The target is a DUF3127 domain-containing protein from unclassified Bacteroidales.

Target sequence: MEIIGKIVVVLPVQTGANKSGKAWSKQVYVLEETDARYPQKVVFELFGEQRIKDADLHIDEVVKLYFSIDGSEYNGKWYSKNNGFRVEKQ

Starting antibody Fv, numbered sequentially along its heavy (H:) and light (L:) chains: VH: EVQLVQSGAEVKKPGESLKISCKGSGYTFTNYPLGWVRQMPGKGLEWMGVIFVNIDVSRYSPSFQGQVTISADKSISTAYLQWSSLKASDTAMYYCARYDYEIEGGILYFSMAVWGKGTTVTVSS VL: QSVLTQPPSASGTPGQRVTISCSGSSSKFARLNVYWYQQLPGTAPKLFIYRNNKRASGVPDRFSGSKSGTSASLAISGLRSEDEADYYCAASEDNTPFVVFGTGTKVTVL

Predicted structure:
């Protein structure tokens, strides 16, 4: 899925370790649509230190975001997240 | 223990500059946004703005845009609120507050969860 | 544009239920997240309710929040003398930390 918008929130990089002890990083952003009658805000994440570094996203930048939607269930409640896998500066 | 320690009371004259501080301790300063709130004597709370400390970007309420500067020095875990030219109407209590945030159902929620004790600013001739 | 209006005061006797309203003037209010703060005399505000109806850590369960349409409410059941304070609602949109405070309500315990 694709969307064009402006980065309006950049949260701190989060880090941790998985079950096997391998380090992970993720960073959450909010993108606001620039080219819609009723702009929506998309909360998305980039996973992996290299992906975060390569994207190099800054607040107020206009980008084309490529993302997938991942739904999951926990304790009878459904959760949705938007996983960014490519970002193109506009 | 998470704490926000604010600088001491200030007595100033109109036209003077002022910079007050809010030092965060007991947490990683850059991990949480920090907001400023004004309370004029006998009045309610007014949200002034926020700094995203991780990226050094400030955003302001329309009522305060251009009236104050919000900044931070992450090397000493300290945020600032500053005026270039004080007015008598700036007489107030000023609170800093740290945001917490959570993500649920693809929605990011912020809350001002931890508060400093405030800095009294008095501006009079 | 959004104005959060609260009654200036409310009162009750010990053990009674007191409610405080918070109303927006905009149709957008239904989409906002509502917060409630307690401010004891001479002290900083303390977060009591977040996301309309969730109690912050350490807040007694006699405090509850609700929201419907263009109005939100804080209820204090089993009113105690220590509840005498100013109470402020606040609102924010999803995904942003921008806040508007209500006008405040002084609660008096008779």
């Amino acid at each position: 899925m694709e969307i064009i918008g402006k980065i309006v929130v950049v949260l701190p990089v989060q880090t941790g370790a998985n079950k096997s002890g391998k380090a992970w990083s993720k960073q959450v952003y909010v993108l606001e649509e620039t080219d819609a009658r009723y702009p929506q805000k998309v909360v998305f994440e980039l996973f992996g230190e290299q992906r975060i570094k390569d994207a190099d996203l800054h607040i107020d930048e206009v980008v084309k975001l490529y993302f997938s939607i991942d739904g999951s269930e926990y304790n009878g409640k459904w959760y949705s997240k938007n996983n960014g896998f490519r970002v193109e500066k506009q | 223990e998470v704490q926000l320690v604010q600088s001491g009371a200030e007595v100033k004259k109109p036209g003077e500059s002022l910079k007050i501080s809010c030092k965060g301790s007991g947490y990683t300063f850059t991990n949480y946004p920090l907001g400023w709130v004004r309370q004029m004597p006998g009045k309610g709370l007014e949200w002034m703005g926020v700094i995203f400390v991780n990226i050094d970007v400030s955003r302001y309420s329309p009522s305060f845009q251009g009236q104050v500067t919000i900044s931070a020095d992450k090397s000493i875990s300290t945020a600032y609120l500053q005026w270039s030219s004080l007015k008598a109407s700036d007489t107030a209590m000023y609170y800093c507050a740290r945001y917490d945030y959570e993500i649920e159902g693809g929605i990011l929620y912020f809350s001002m969860a931890v508060w400093g004790k405030g800095t009294t600013v008095t501006v009079s001739s | 544009q959004s104005v959060l209006t609260q009654p200036p005061s409310a009162s009750g006797t010990p053990g009674q239920r007191v409610t405080i309203s918070c109303s927006g003037s905009s149709s957008k209010f239904a989409r906002l997240n509502v917060y409630w703060y307690q401010q004891l005399p001479g002290t900083a505000p303390k977060l009591f309710i977040y996301r309309n109806n969730k109690r912050a850590s350490g807040v007694p369960d006699r405090f509850s929040g609700s929201k419907s349409g263009t109005s939100a409410s804080l209820a204090i059941s089993g009113l105690r003398s220590e509840d005498e304070a100013d109470y402020y609602c606040a609102a924010s949109e999803d995904n942003t930390p921008f806040v508007v405070f209500g006008t405040g309500t002084k609660v008096t315990v008779l």

Every structure and every effect on binding described here is predicted by computation, not measured.

The first mutant is H:Y101→R, in CDR-H3, where the tyrosine packs against the target's L11. Upon this change, the complex is predicted to form far less readily, and the starting design remains the incumbent, the best so far. No reliable binding pose emerges. A charged side chain is probably a poor substitute for a ring lying against leucine.

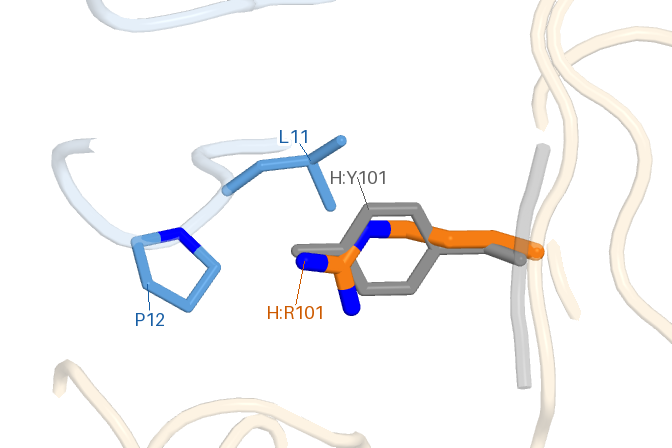
H:Y101→R beside target L11 and P12, with the old side chain in gray, the new one in orange and target residues in blue. Here and below, any dashes link polar atoms that lie close in one sampled model; only those that persist from model to model count as bonds in the text.

H:F110→V alters another CDR-H3 ring that rests on target L11. In the model, this change seems highly unfavorable to binding, and the antibody finds no convincing placement. Valine is still hydrophobic, but may be too short to cover the leucine.

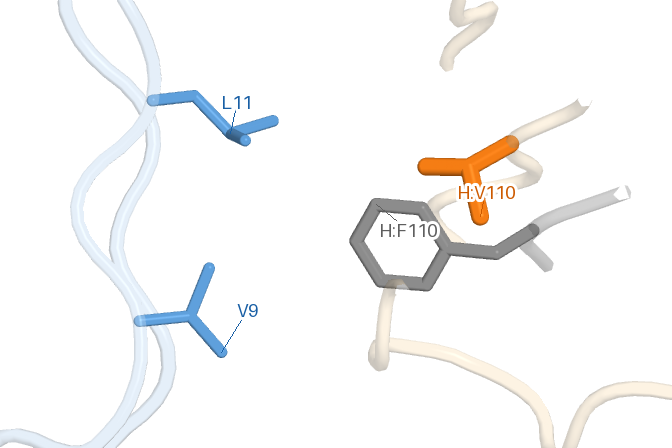
H:F110→V with target V9 and L11.

H:F52→W enlarges a CDR-H2 residue that only grazes target V9. Bearing this substitution, the binder is predicted to bind less strongly. Its pose is uncertain, so contacts offer no explanation, though the larger ring may crowd the site.

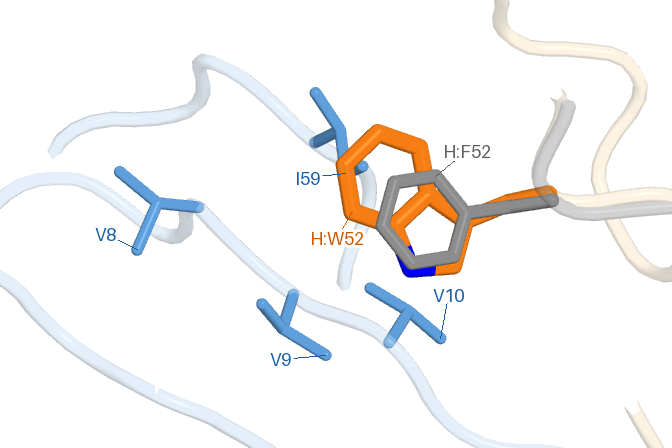
H:F52→W with target V8, V9, V10 and I59.

Next comes L:K54→L + L:N95→Y. The CDR-L2 lysine has no lasting contact with the target, while the CDR-L3 asparagine lies against target V30, K41 and V43. When assessed, this mutant far outperforms the incumbent in the prediction and replaces it. L:Y95 meets the same three residues, and L:L54 stays clear of the target. H:I103 gains target V43 and H:L108 gains V9, while H:F110 slips from L11, and L:E93 and L:T96 from K41. A ring plausibly covers two valines and a lysine's hydrocarbon stem better than a small amide does, although the two changes are not tested apart.

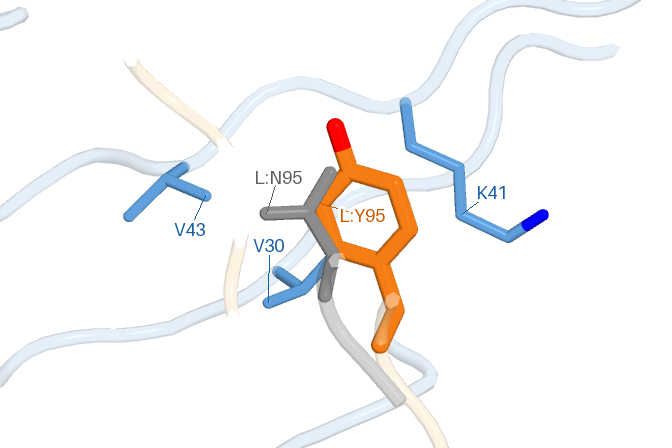
L:N95→Y with target V30, K41 and V43.

H:N31→Y replaces a CDR-H1 residue that just brushes target P12. Predicted affinity declines from that of the incumbent. The tyrosine does pack against P12, so the contacts leave the loss unexplained: an added contact need not be an improvement.

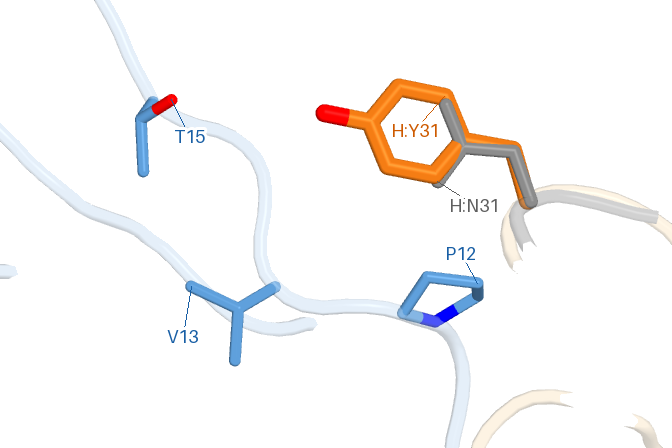
H:N31→Y with target P12, V13 and T15.

H:G106→N adds a side chain in CDR-H3, where glycine scarcely reaches target V43. Versus the incumbent, this mutant is predicted to bind better, and it is carried forward. The asparagine hydrogen-bonds to the backbone of target K41 and V43 and to N82, while H:I103 leaves V43. An amide can both donate and accept hydrogen bonds, which likely suits the exposed polar groups along these strands.

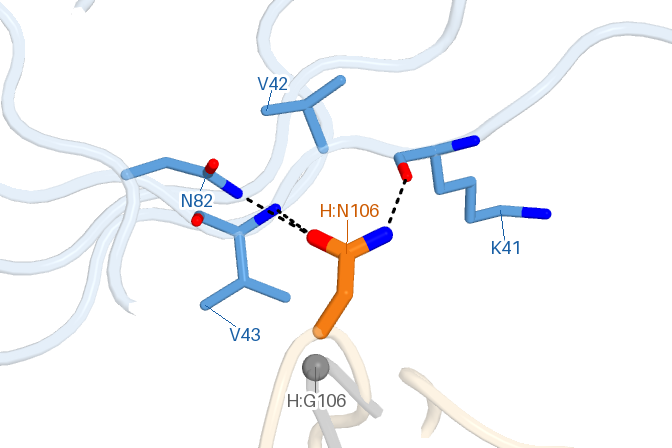
H:G106→N with target K41, V42, V43 and N82.

H:Y32→W + H:N106→S pairs a CDR-H1 position lacking steady contact with the asparagine that bonds to target K41, V43 and N82. Upon these changes, the modelled complex forms much less readily. The tryptophan makes no stable contact either, the serine bonds to the backbone of target S80 instead, and H:L108 loses V9. Serine may be too short to bridge the original partners, but the tryptophan could share the blame.

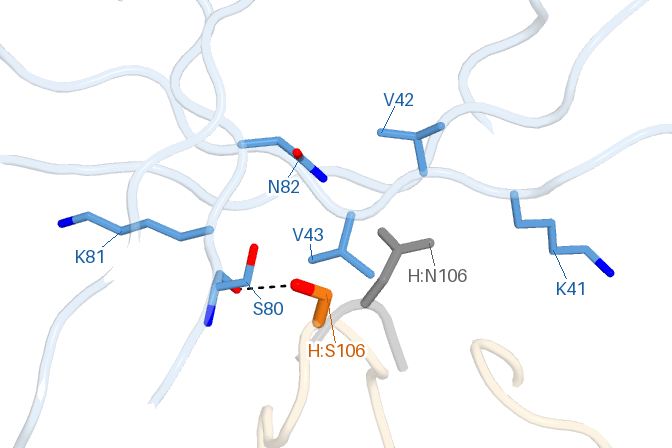
H:N106→S with target K41, V42, V43, S80, K81 and N82.

In H:Y101→F + H:N106→D, the tyrosine being replaced touches target L11 and P12, and the asparagine holds the same hydrogen bonds as before. Placed in the incumbent, the pair seems very unfavorable to predicted binding. Phenylalanine keeps only L11, and aspartate merely skims target V43 and N82. Aspartate's side chain cannot donate hydrogen bonds, a likely handicap here, though the missing tyrosine hydroxyl may also count.

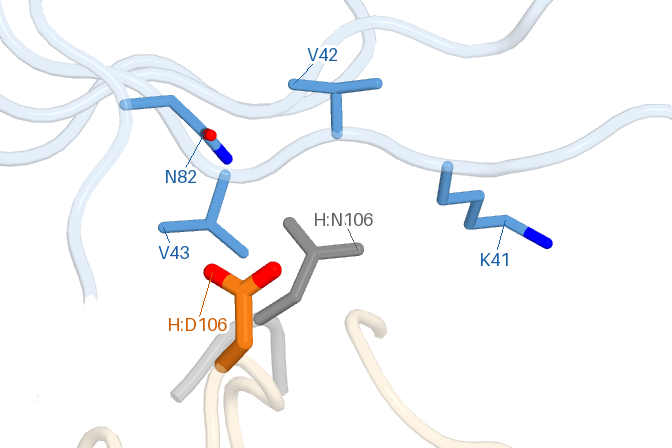
H:N106→D with target K41, V42, V43 and N82.

H:I55→N changes a CDR-H2 residue that spans target V10 and I59. Bearing this substitution, the binder is expected to hold the target less strongly. The asparagine retains only I59, which H:F52 and H:V57 now touch too. H:N54 loses target P12, and H:N106 trades the K41 and V43 backbone for that of S80. A polar amide probably fills this hydrophobic spot poorly.

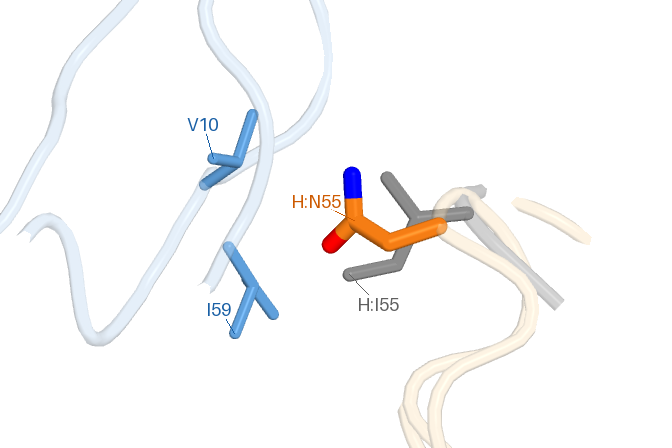
H:I55→N with target V10 and I59.

H:N54→R + H:I55→F + H:Y101→M + H:N106→T alters H:N54, which bonds to the target's V10 backbone and touches P12, along with the residues engaging target V10 and I59, L11 and P12, and K41, V43 and N82. On assessment, the mutant falls far short of the incumbent in predicted binding. It has no trustworthy pose, and with so many anchors changed together, none can be singled out.

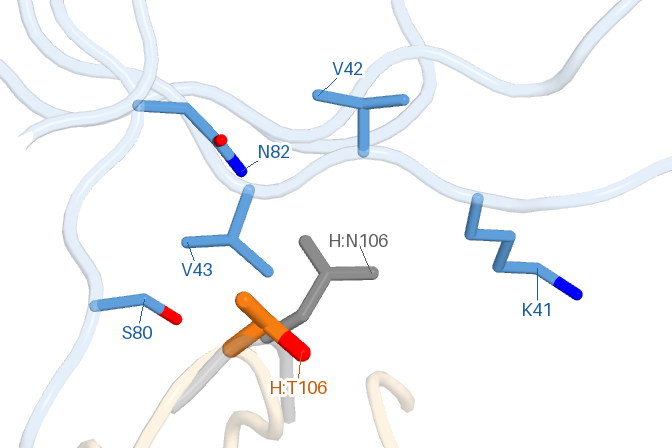
H:N106→T, with the mutant laid onto the earlier design's pose, beside target K41, V42, V43, S80 and N82.

In H:N31→R + H:R59→S + H:Y101→M + H:I103→L, the outgoing residues respectively touch target P12, form a salt bridge with D60, cover L11 and P12, and rest on V28. Computed affinity shows a steep decline, and no dependable pose is found. Giving up both a salt bridge and an aromatic contact is a plausible cause, but the individual effects are unknown.

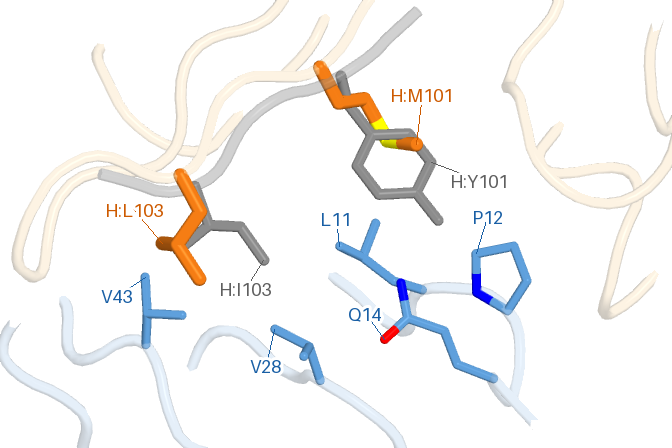
H:Y101→M and H:I103→L with target L11, P12, Q14, V28 and V43.

H:I55→V trims one carbon from the isoleucine lying across target V10 and I59. Versus the incumbent, it binds worse in the prediction. Valine keeps V10 but loses I59, which H:V57 picks up, and H:N106 swaps its hydrogen bonds for bonds to target S80. Since asparagine also keeps just one partner, position 55 appears to need isoleucine's reach as well as its hydrophobicity.

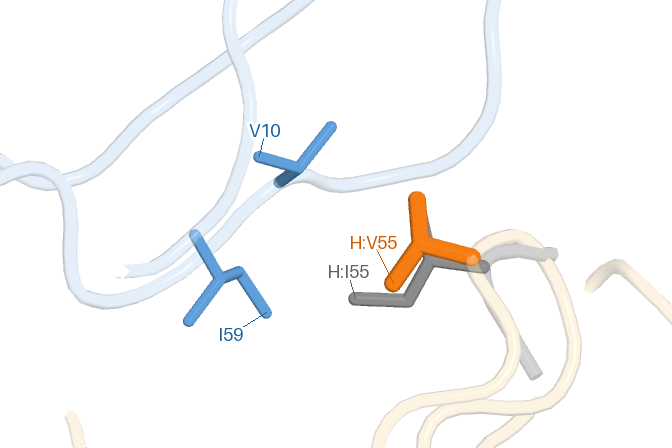
H:I55→V with target V10 and I59.

H:F110→L + L:Y95→I replaces the ring that, in the incumbent, again lies on target L11, and the one covering V30, K41 and V43. Upon these changes, the complex is predicted to form far less readily, with no well-defined pose. As the earlier valine at H:110 suggests, an aliphatic side chain may not stand in for a flat ring, though either change could be responsible.

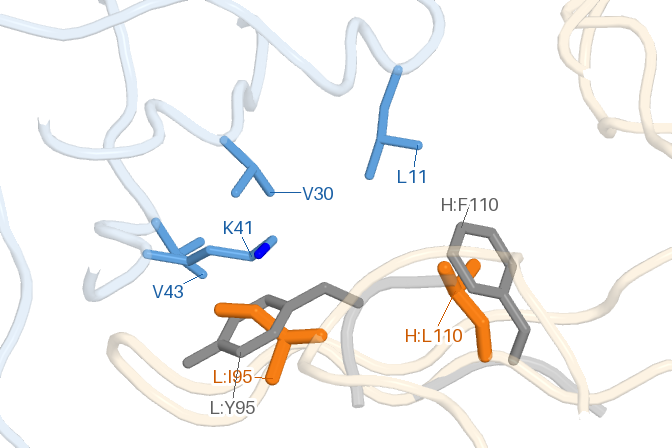
L:Y95→I and H:F110→L with target L11, V30, K41 and V43.

H:I103→F puts a ring where isoleucine rests on target V28. In the incumbent's setting, it seems strongly unfavorable to modelled binding. The phenylalanine leaves V28 for target L11 and V43, and H:N106 loses its hydrogen bonds to K41, V43 and N82. The extra bulk probably displaces this part of CDR-H3.

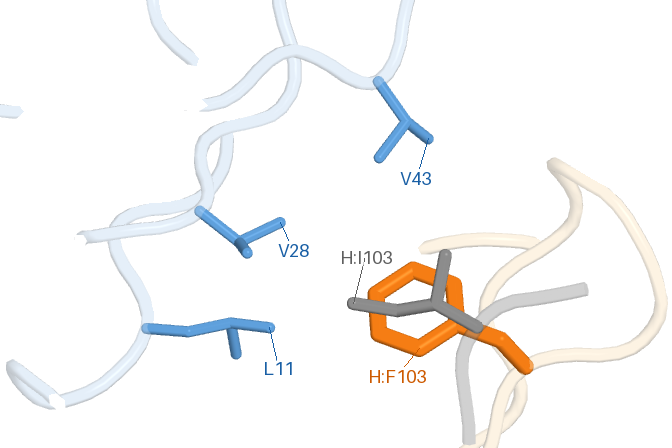
H:I103→F with target L11, V28 and V43.

H:N106→G + H:I107→L removes the amide bonded to target K41, V43 and N82 and changes a neighbor that lightly touches V43. Bearing these substitutions, the binder is predicted to bind less strongly. Glycine makes a backbone-to-backbone hydrogen bond with target S80, and leucine remains marginal. H:N31 loses target P12 and H:L108 loses V9. The result is consistent with undoing the earlier gain from asparagine.

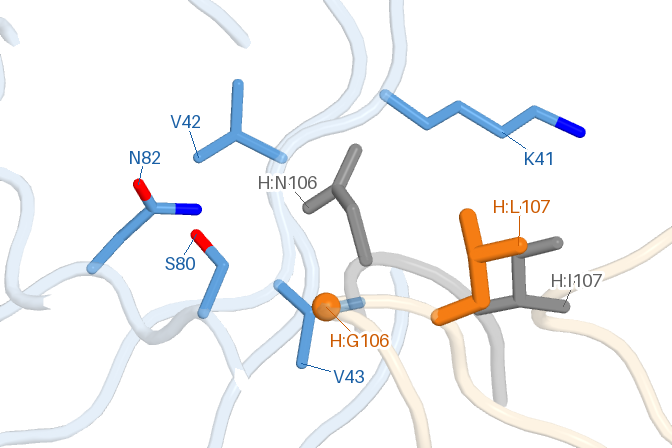
H:N106→G and H:I107→L with target K41, V42, V43, S80 and N82.

H:N54→D + H:N106→G + L:Y95→F + L:F98→D changes both of those hydrogen-bonding asparagines, the tyrosine over target V30, K41 and V43, and a CDR-L3 residue without steady contact. Once assessed, the mutant greatly underperforms the incumbent in the model. H:D54 keeps target P12 but loses the V10 backbone bond, and H:G106 only grazes V43. L:F95 preserves the tyrosine's contacts, and L:D98 makes no lasting ones. The lost hydrogen bonds are likely contributors, though no change is isolated.

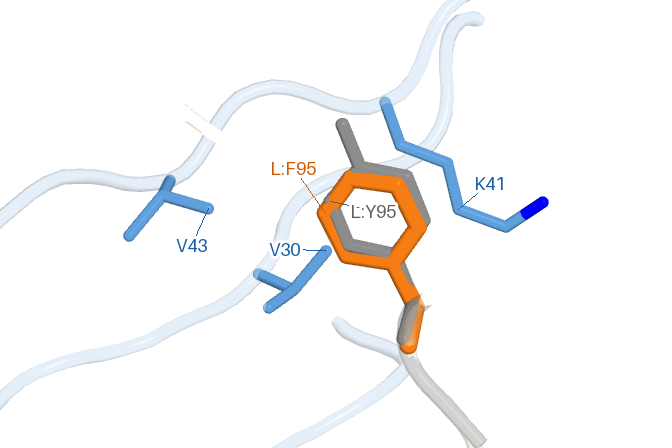
L:Y95→F with target V30, K41 and V43.

In H:N54→H + H:S111→A + L:D94→N + L:Y95→H, the outgoing H:N54 engages target V10 and P12, L:Y95 covers V30, K41 and V43, and the other two have no steady contact. Predicted affinity improves over the incumbent, and all the changes are kept. H:H54 retains the V10 backbone bond and P12 while adding target L11. L:H95 keeps the tyrosine's partners, L:N94 brushes target K41, and H:A111 stays out of contact. Elsewhere, H:F52 gains target V9, H:V57 gains I59 and H:E104 gains Y79, while H:N31 loses P12, H:I55 loses V10 and H:N106 loses its K41 bond. Histidine may help by combining hydrogen bonding with a flat packing face, but the credit belongs to the set.

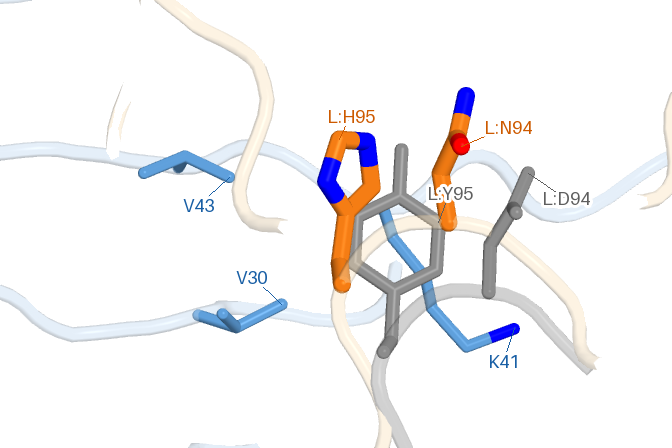
L:Y95→H and L:D94→N with target V30, K41 and V43.

This mutant is the best overall, with a confidently modelled interface and far better predicted binding than the start. It carries H:N54→H + H:G106→N + H:S111→A + L:K54→L + L:D94→N + L:N95→H.

Final design: VH: EVQLVQSGAEVKKPGESLKISCKGSGYTFTNYPLGWVRQMPGKGLEWMGVIFVHIDVSRYSPSFQGQVTISADKSISTAYLQWSSLKASDTAMYYCARYDYEIEGNILYFAMAVWGKGTTVTVSS VL: QSVLTQPPSASGTPGQRVTISCSGSSSKFARLNVYWYQQLPGTAPKLFIYRNNLRASGVPDRFSGSKSGTSASLAISGLRSEDEADYYCAASENHTPFVVFGTGTKVTVL

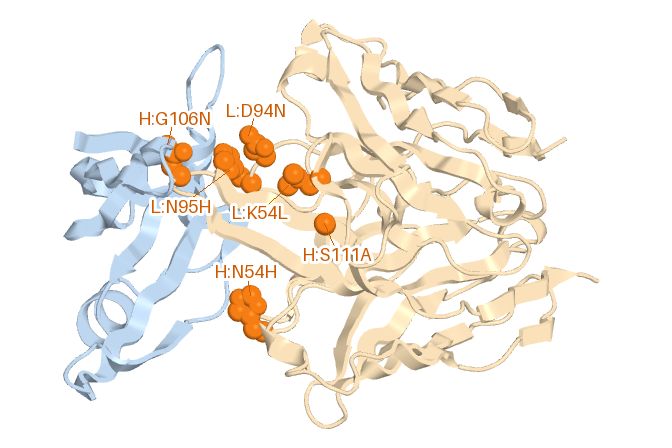
The final complex, with the target in pale blue, the binder in pale orange and side chains that differ from the start as orange spheres.

The predictions favor a binder that covers this target's hydrophobic strand residues with closely fitted side chains. Target L11 wants the aromatic H:Y101 and H:F110, with H:L108 alongside. Phenylalanine suits H:52 beside target V9, and isoleucine suits both H:55 at I59 and H:103 at V28. The patch of target V30, K41 and V43 appears to prefer a polar ring at L:95, tyrosine or histidine, although that evidence comes from combined changes.

Around this core, the favored designs have a side chain at H:54 that can donate a hydrogen bond to the target's V10 backbone, and asparagine at H:106, which in the final model lies against target S80 and bonds to it backbone to backbone. Salt bridges join H:R59, H:E104 and L:E93 to target D60, K77 and K41 respectively, though none is tested alone. The predictions discourage putting arginine at H:101, shrinking H:110 or H:55, and adding larger rings at H:31, H:52 or H:103.